# Substitutions in an antibody Fv against a Parcubacteria carrier domain

Target, a carrier domain-containing protein from the unclassified Parcubacteria group: MEIKNKIKEYLEKETQRKIESETENLIEAGVLDSFSMIKLIAYIESELKIPVKMEDLSPDNFNSIVSISKTIESHGKKR

Starting Fv: VH: QVQLVESGGGVVQPGRSLRLSCASSGFTFSDYAMHWVRQPPGKGLEWVAFISKDGSIKYYSDSVKGRFTISRDNSKNTVYLQMNSLRAEDTALYYCARISYGSSDSDYRDYWGQGTLVTVSS VL: EIVLTQSPSSLSASVQDRVTITCRASQVILLWLAWFQQKPGKAPKLLIYAASKLASGVPSRFRGSGSGTDFTLTISSLQPEDFATYYCQQNLSFRLTFGGGTKVDIK

Here is the predicted structure of the unmutated complex.
């Protein structure tokens, strides 16, 4: 299953909010706040088994399904 | 070309109400969350309230919770702040702002209005 | 609440001096820190986004650094137009918070 689909399903379940598109800015929509961001990082690391580096945790890397997926699919900086 | 214009400020007595408006232009207003931020004269910046792009999520600072209500009308490209039970400590210049949250704003810009002054005095 | 402690509260410096302003967060805020410049009678202007990214149209003498809880704004060669008050701001939480500000006076 595509990483994008797993993240979308997780966030919709966790927040009880529908995500309209994979490019939707989740912060502007109120889907991602500080609490849901921490839970998302835990989900990515513990369930998806993908390490997340502190230097990748910026708004522009974590504001949409697409940006989150691209960020975590790269090896730290690149795979 | 992006413009935010606040209005509705004035001088009022404690316990009274005011309604602030922030009219926007030059961007797709319904795609963006909005904030109110205030600055008491001679003092620093203090966040007041947040509203998500569709209006479904709202947050308030503890100093105004229960007294202020943020709302928006996306058909009018306007965000509002209803201020009830005003106190002297609410005296400030009130800004509305669109804060940058990345990617679709690759220019890394915030947009702020010029502010509207609220003075609460006996 | 995420408290930002900004220091110093004021400073005076000469043109071409290197100026450093610090901002410490009460909890980890990742890279979600911005720096603003505010001149008297004007709205705040964004300088630095995501701790270290230079905002559009901002001179390269401004530099942001840090992550987690400790952040720094550096002006590498102070210019007369840099007389202003500077604020840090976190936006990890929708409940934004600001530092107390640093007033920079040019000698």
């Amino acid at each position: 299953m595509e990483i994008k689909n797993k993240i979308k399903e997780y966030l919709e379940k966790e927040t009880q909010r529908k995500i309209e598109s994979e490019t939707e800015n989740l912060i502007e929509a109120g889907v991602l706040d500080s609490f849901s961001m921490i839970k998302l990082i835990a989900y990515i690391e513990s369930e998806l088994k993908i390490p997340v580096k502190m230097e990748d945790l910026s708004p522009d890397n974590f504001n949409s399904i697409v940006s989150i997926s691209k960020t975590i699919e790269s090896h730290g900086k690149k795979r | 070309q992006v413009q935010l214009v606040e209005s509705g400020g004035g001088v009022v007595q404690p316990g009274r109400s005011l309604r602030l408006s922030c009219a926007s232009s030059g961007f797709t207003f319904s795609d963006y969350a909005m904030h109110w931020v205030r600055q008491p004269p001679g003092k620093g910046l203090e966040w007041v309230a947040f509203i998500s792009k569709d209006g479904s999520i709202k947050y308030y600072s503890d100093s105004v919770k229960g007294r202020f209500t943020i709302s928006r009308d996306n058909s009018k490209n306007t965000v509002y702040l209803q201020m009830n039970s005003l106190r002297a400590e609410d005296t400030a210049l009130y800004y509305c702002a669109r804060i940058s949250y990345g990617s679709s704003d690759s220019d890394y810009r915030d947009y702020w209005g010029q502010g509207t002054l609220v003075t609460v005095s006996s | 609440e995420i408290v930002l402690t900004q220091s110093p509260s004021s400073l005076s410096a000469s043109v071409q001096d290197r100026v450093t302003i610090t901002c410490r967060a009460s909890q980890v805020i990742l890279l979600w820190l911005a720096w603003f410049q505010q001149k008297p009678g004007k709205a705040p202007k964004l300088l630095i986004y995501a701790a270290s990214k230079l905002a559009s149209g901002v001179p390269s003498r401004f530099r942001g650094s840090g992550s987690g809880t400790d952040f720094t704004l550096t002006i590498s060669s102070l210019q007369p137009e840099d007389f202003a008050t500077y604020y840090c701001q976190q936006n990890l939480s929708f409940r934004l918070t600001f530092g107390g500000g640093t007033k920079v006076d040019i000698k």

The site combines hydrophobic target residues (Ile27, Leu32, Met37, Met54, Leu57, Pro59) with charged ones (Arg17, Glu24, Glu28, Asp33, Asp60). VH sits mainly against Arg17 and the stretch from Glu24 to Ala29, while VL covers the regions around Ser34 and from Met54 to Asp60.

All structures and binding outcomes here are computed, not measured in the lab. Antibody residues are marked VH or VL and numbered sequentially along each chain; unmarked residues belong to the target. Each design is built on and compared with the incumbent, the best design so far.

## VH Gly102Asp

Given VH Gly102Asp, the design is expected to bind far more weakly than the incumbent. The CDR-H3 glycine only grazes Asn25, Asp60 and Asn63, and the aspartate version cannot be placed reliably. A side chain may crowd this spot, and a carboxylate could also repel Asp60.

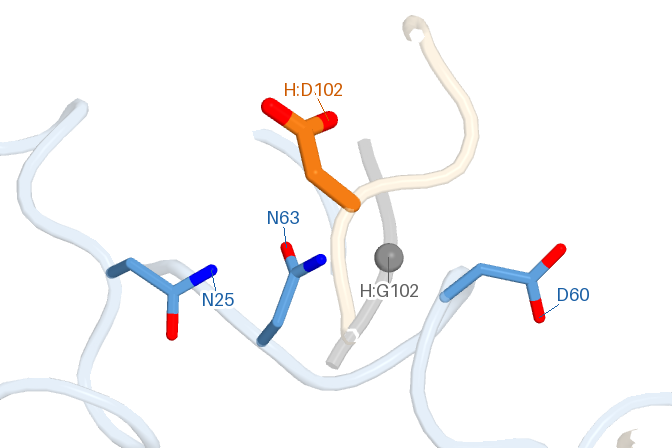
VH Gly102Asp near Asn25, Asp60 and Asn63, with the old side chain gray, the new one orange and target residues blue, as in all close-ups. The close-ups each come from a single predicted structure, whose polar contacts are dashed; only those that persist from model to model count as bonds in the text.

## VH Ser52Phe and VL Ala50Ser

Consider VH Ser52Phe with VL Ala50Ser, which together sharply worsen predicted binding. VH Ser52 in CDR-H2 lightly touches Glu28, Ala29 and Gly30, and VL Ala50 in CDR-L2 brushes Ser58 and Pro59. The design's pose is uncertain. A phenyl ring might not fit so near the target, but the two effects cannot be separated.

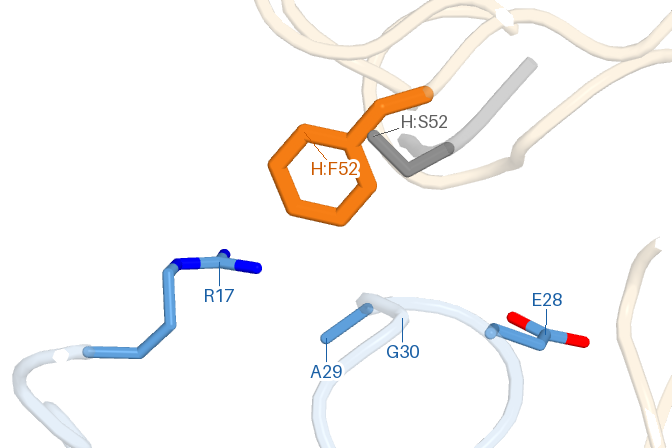
VH Ser52Phe beside Arg17, Glu28, Ala29 and Gly30.

## VH Tyr101Pro

With VH Tyr101Pro, predicted affinity is diminished. The CDR-H3 tyrosine packs against Ile27, and its backbone hydrogen-bonds to Asn63. Proline keeps Ile27 and adds Pro59, but that bond disappears, as does the backbone bond between VL Leu31 and Leu57. Proline restricts the backbone and has no amide hydrogen, which may disturb how the loop sits.

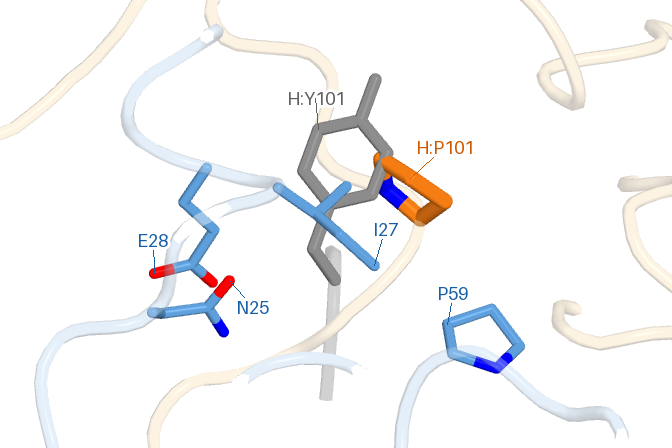
VH Tyr101Pro with Asn25, Ile27, Glu28 and Pro59.

## VH Ser52Ala and VL Leu92Ala

The design with VH Ser52Ala and VL Leu92Ala has lower predicted affinity than the incumbent. The first substitution removes a hydroxyl near Glu28, Ala29 and Gly30. The second shortens a CDR-L3 side chain that rests on Ser34. No dependable pose emerges, and either loss could be responsible.

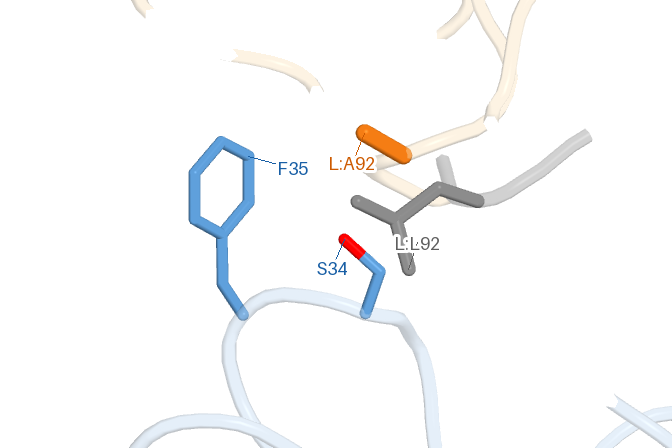
VL Leu92Ala next to Ser34 and Phe35.

## VH Gly102Arg

VH Gly102Arg is expected to fall short of the incumbent in binding. Arginine could in principle pair with nearby Asp60, yet the glycine's light contacts give way to an uncertain pose. Since both charges do poorly here, the position may need glycine's small size or backbone freedom.

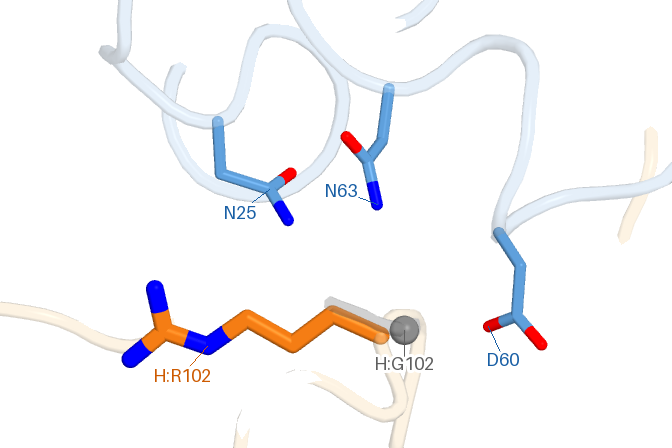
VH Gly102Arg near Asn25, Asp60 and Asn63.

## VH Tyr101Arg

Consider VH Tyr101Arg, which greatly worsens modelled binding. It replaces the aromatic residue on Ile27 with a flexible, charged one, and its contacts cannot be assigned with confidence. Taken with the proline result, this suggests that tyrosine supplies both a suitable packing surface and a suitable backbone shape.

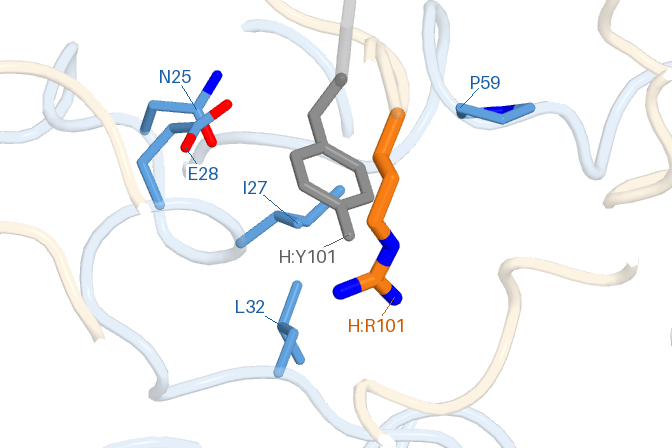
VH Tyr101Arg with Asn25, Ile27, Glu28, Leu32 and Pro59.

## VL Leu92Asn

Under VL Leu92Asn, predicted affinity drops. Asparagine trades leucine's packing on Ser34 for a hydrogen bond to it. Meanwhile VL Leu31 loses its packing on Glu55 and Leu57 and its backbone bond to Leu57. The new polar contact apparently does not make up for a looser CDR-L1.

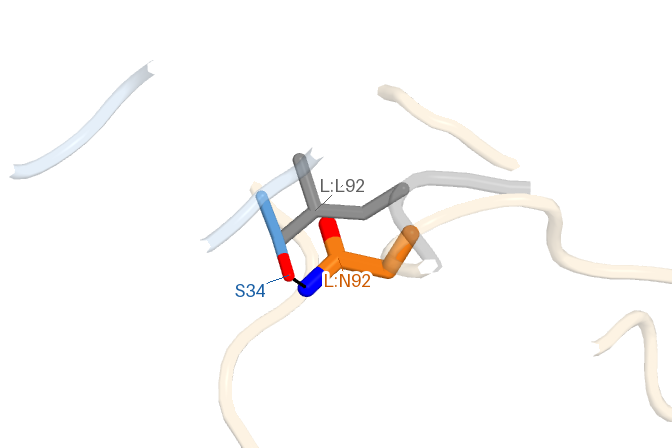
VL Leu92Asn beside Ser34.

## VH Ala33Arg

For VH Ala33Arg, computed affinity is lower than the incumbent's. This CDR-H1 alanine lies against Glu28 and hydrogen-bonds to it through the backbone. Arginine offers a complementary charge, but the design has no reliable pose. The close approach probably leaves little room for a long side chain.

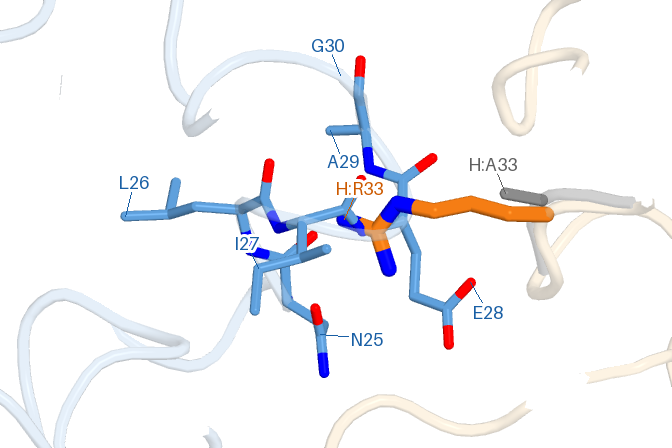
VH Ala33Arg, laid onto the earlier design's pose, with the target stretch from Asn25 to Gly30.

## VH Ile57Glu

Given VH Ile57Glu, binding is expected to weaken. The CDR-H2 isoleucine makes marginal contact with Arg17, Ala29 and Gly30. A salt bridge from glutamate to Arg17 is conceivable, but the pose is too uncertain to show one. A nonpolar side chain may suit the surface around Ala29 and Gly30 better.

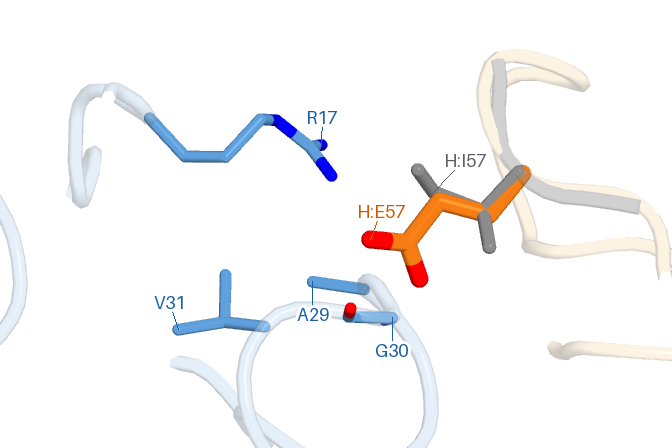
VH Ile57Glu, laid onto the earlier design's pose, near Arg17, Ala29, Gly30 and Val31.

## VL Leu31Ser

Consider VL Leu31Ser, which worsens predicted binding. The CDR-L1 leucine packs against Glu55, Leu57 and Ser58 and makes a backbone-to-backbone hydrogen bond with Leu57. Serine retains only a faint contact with Leu57. The backbone bond goes too, suggesting that leucine's packing holds the main chain in position.

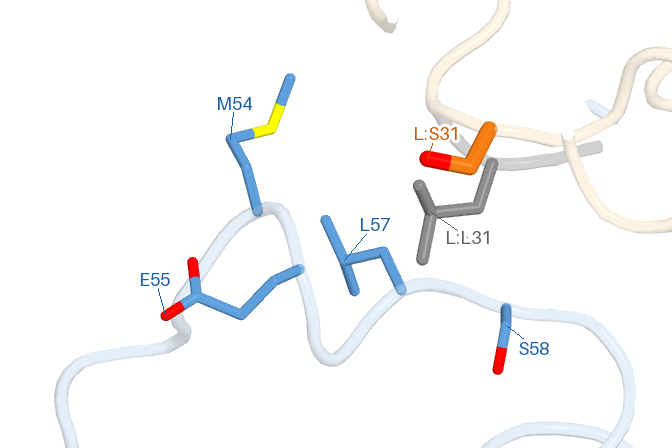
VL Leu31Ser with Met54, Glu55, Leu57 and Ser58.

## VL Leu30Phe

With VL Leu30Phe, predicted affinity improves. Leucine at this CDR-L1 position lies against Met54 and Leu57. Phenylalanine keeps both and also reaches Ile41, so the gain plausibly comes from covering more of this hydrophobic patch. This design becomes the incumbent.

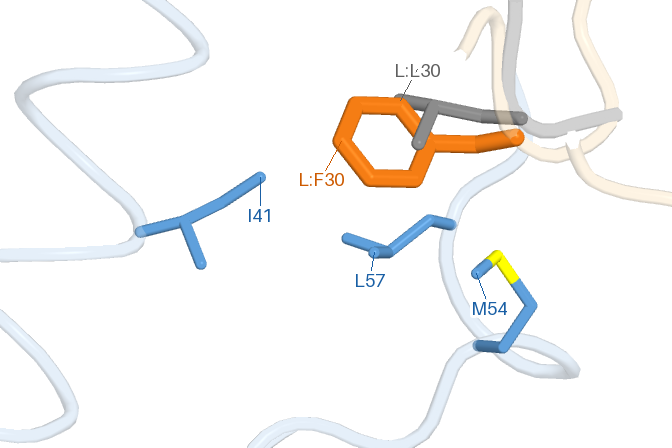
VL Leu30Phe against Ile41, Met54 and Leu57.

## VL Trp32Phe

The VL Trp32Phe design has higher predicted affinity than the incumbent. The CDR-L1 tryptophan packs against Ile27, Met37, Ser58 and Pro59 and hydrogen-bonds to the Leu57 backbone. Phenylalanine gives up that bond and Ile27, keeps the other contacts, and packs against Leu57.

Elsewhere, VH Tyr101 gains packing on Glu28, while the framework residue VL Tyr49 regains its starting contact with Pro59 and hydrogen-bonds to the Asp60 backbone. The smaller ring may let both chains settle more closely. The substitution is carried forward with VL Phe30.

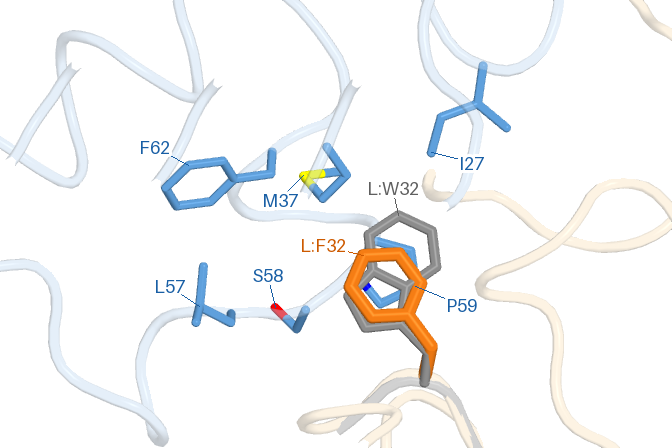
VL Trp32Phe among Ile27, Met37, Leu57, Ser58, Pro59 and Phe62.

## VH Ser104Gly and VL Phe30Met

Given VH Ser104Gly and VL Phe30Met, the design is expected to surpass the incumbent in binding. VH position 104, in CDR-H3, has no persistent target contact before or after. VL Met30 touches Ile41, Met54 and Leu57, just as phenylalanine does, so the contacts do not explain the gain. Methionine might fit more closely, or glycine might relax the loop, but neither is tested alone. Both are carried forward.

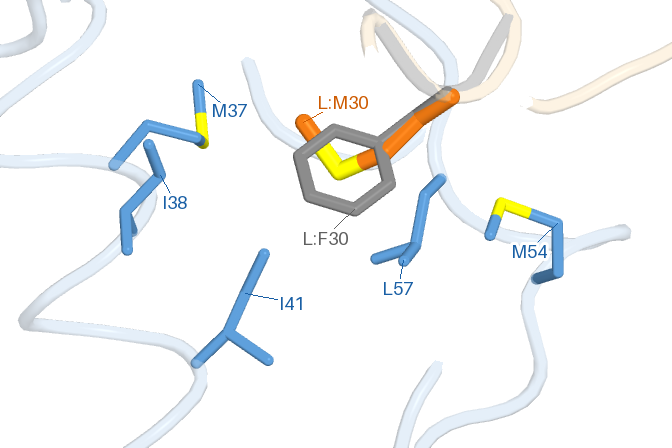
VL Phe30Met with Met37, Ile38, Ile41, Met54 and Leu57.

## VL Phe94Pro

Consider VL Phe94Pro, which reduces modelled binding. The CDR-L3 phenylalanine spans Ile27, Gly30, Leu32 and Asp33, whereas proline reaches only Asp33. The incumbent's backbone hydrogen bond between VL Leu92 and Ser34 is also lost. Less packing and an altered loop shape probably both contribute.

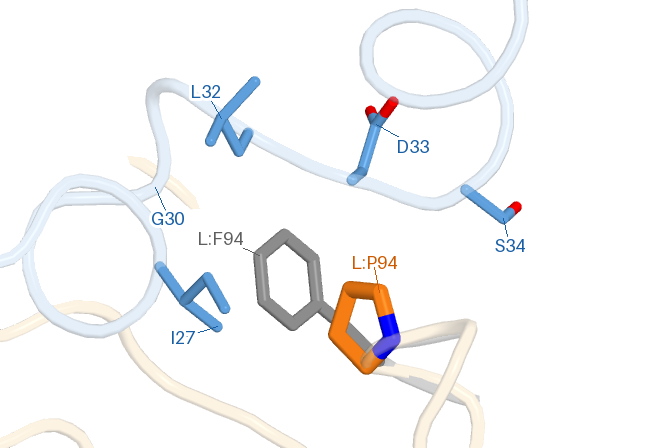
VL Phe94Pro with Ile27, Gly30, Leu32, Asp33 and Ser34.

## VL Leu92Phe

With VL Leu92Phe, predicted affinity declines. Phenylalanine preserves the packing and backbone bond with Ser34 and adds contact with Ile38, so the contacts alone do not account for the decline. Leucine outperforms both asparagine and phenylalanine here, perhaps because its size and shape fit better.

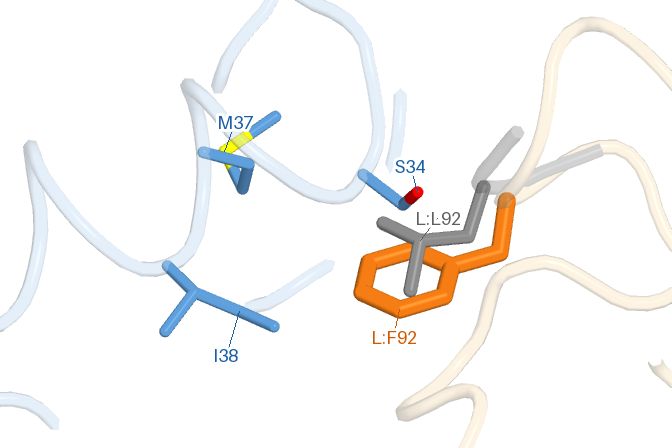
VL Leu92Phe near Ser34, Met37 and Ile38.

## The resulting design

The best design overall carries VH Ser104Gly, VL Leu30Met and VL Trp32Phe. It is predicted to bind far better than the starting Fv, with a confidently modelled interface.

Final Fv: VH: QVQLVESGGGVVQPGRSLRLSCASSGFTFSDYAMHWVRQPPGKGLEWVAFISKDGSIKYYSDSVKGRFTISRDNSKNTVYLQMNSLRAEDTALYYCARISYGSGDSDYRDYWGQGTLVTVSS VL: EIVLTQSPSSLSASVQDRVTITCRASQVIMLFLAWFQQKPGKAPKLLIYAASKLASGVPSRFRGSGSGTDFTLTISSLQPEDFATYYCQQNLSFRLTFGGGTKVDIK

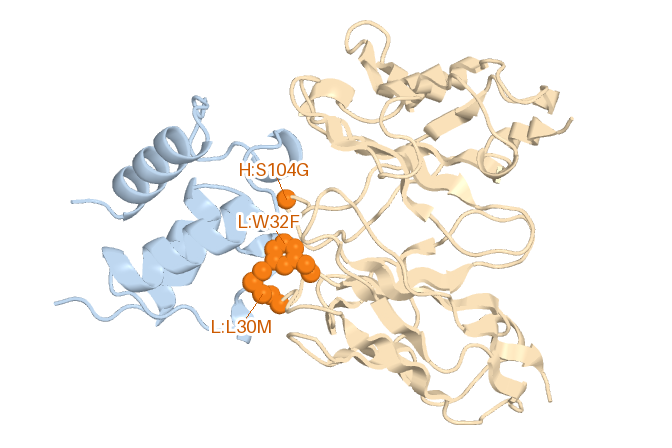
The final complex, with the target pale blue, the Fv pale orange and side chains that differ from the start as orange spheres.

## What the target wants from a binder

The predictions favor hydrophobic coverage from VL. Position 30 does well with methionine or phenylalanine reaching Ile41, Met54 and Leu57. VL Leu31 packs along Glu55, Leu57 and Ser58, and VL position 32 prefers phenylalanine to tryptophan against Met37 and Pro59. In CDR-L3, the favored residues are VL Leu92 at Ser34 and VL Phe94 across Ile27 and Leu32.

In VH, the predictions favor keeping Tyr101 on Ile27 and Glu28, small residues at Ala33 and Gly102, and nonpolar Ile57. The final model also has salt bridges from VH Lys53 to Glu24 and VL Lys53 to Asp60, and hydrogen bonds from VH Ser56 to Arg17 and VH Tyr59 to Asp33, though no substitution tests these.

The predictions disfavor new charges at VH positions 33, 57, 101 and 102, even with an opposite charge nearby. They also disfavor proline at VH Tyr101 or VL Phe94, and smaller polar replacements for VL Leu31 or VL Leu92.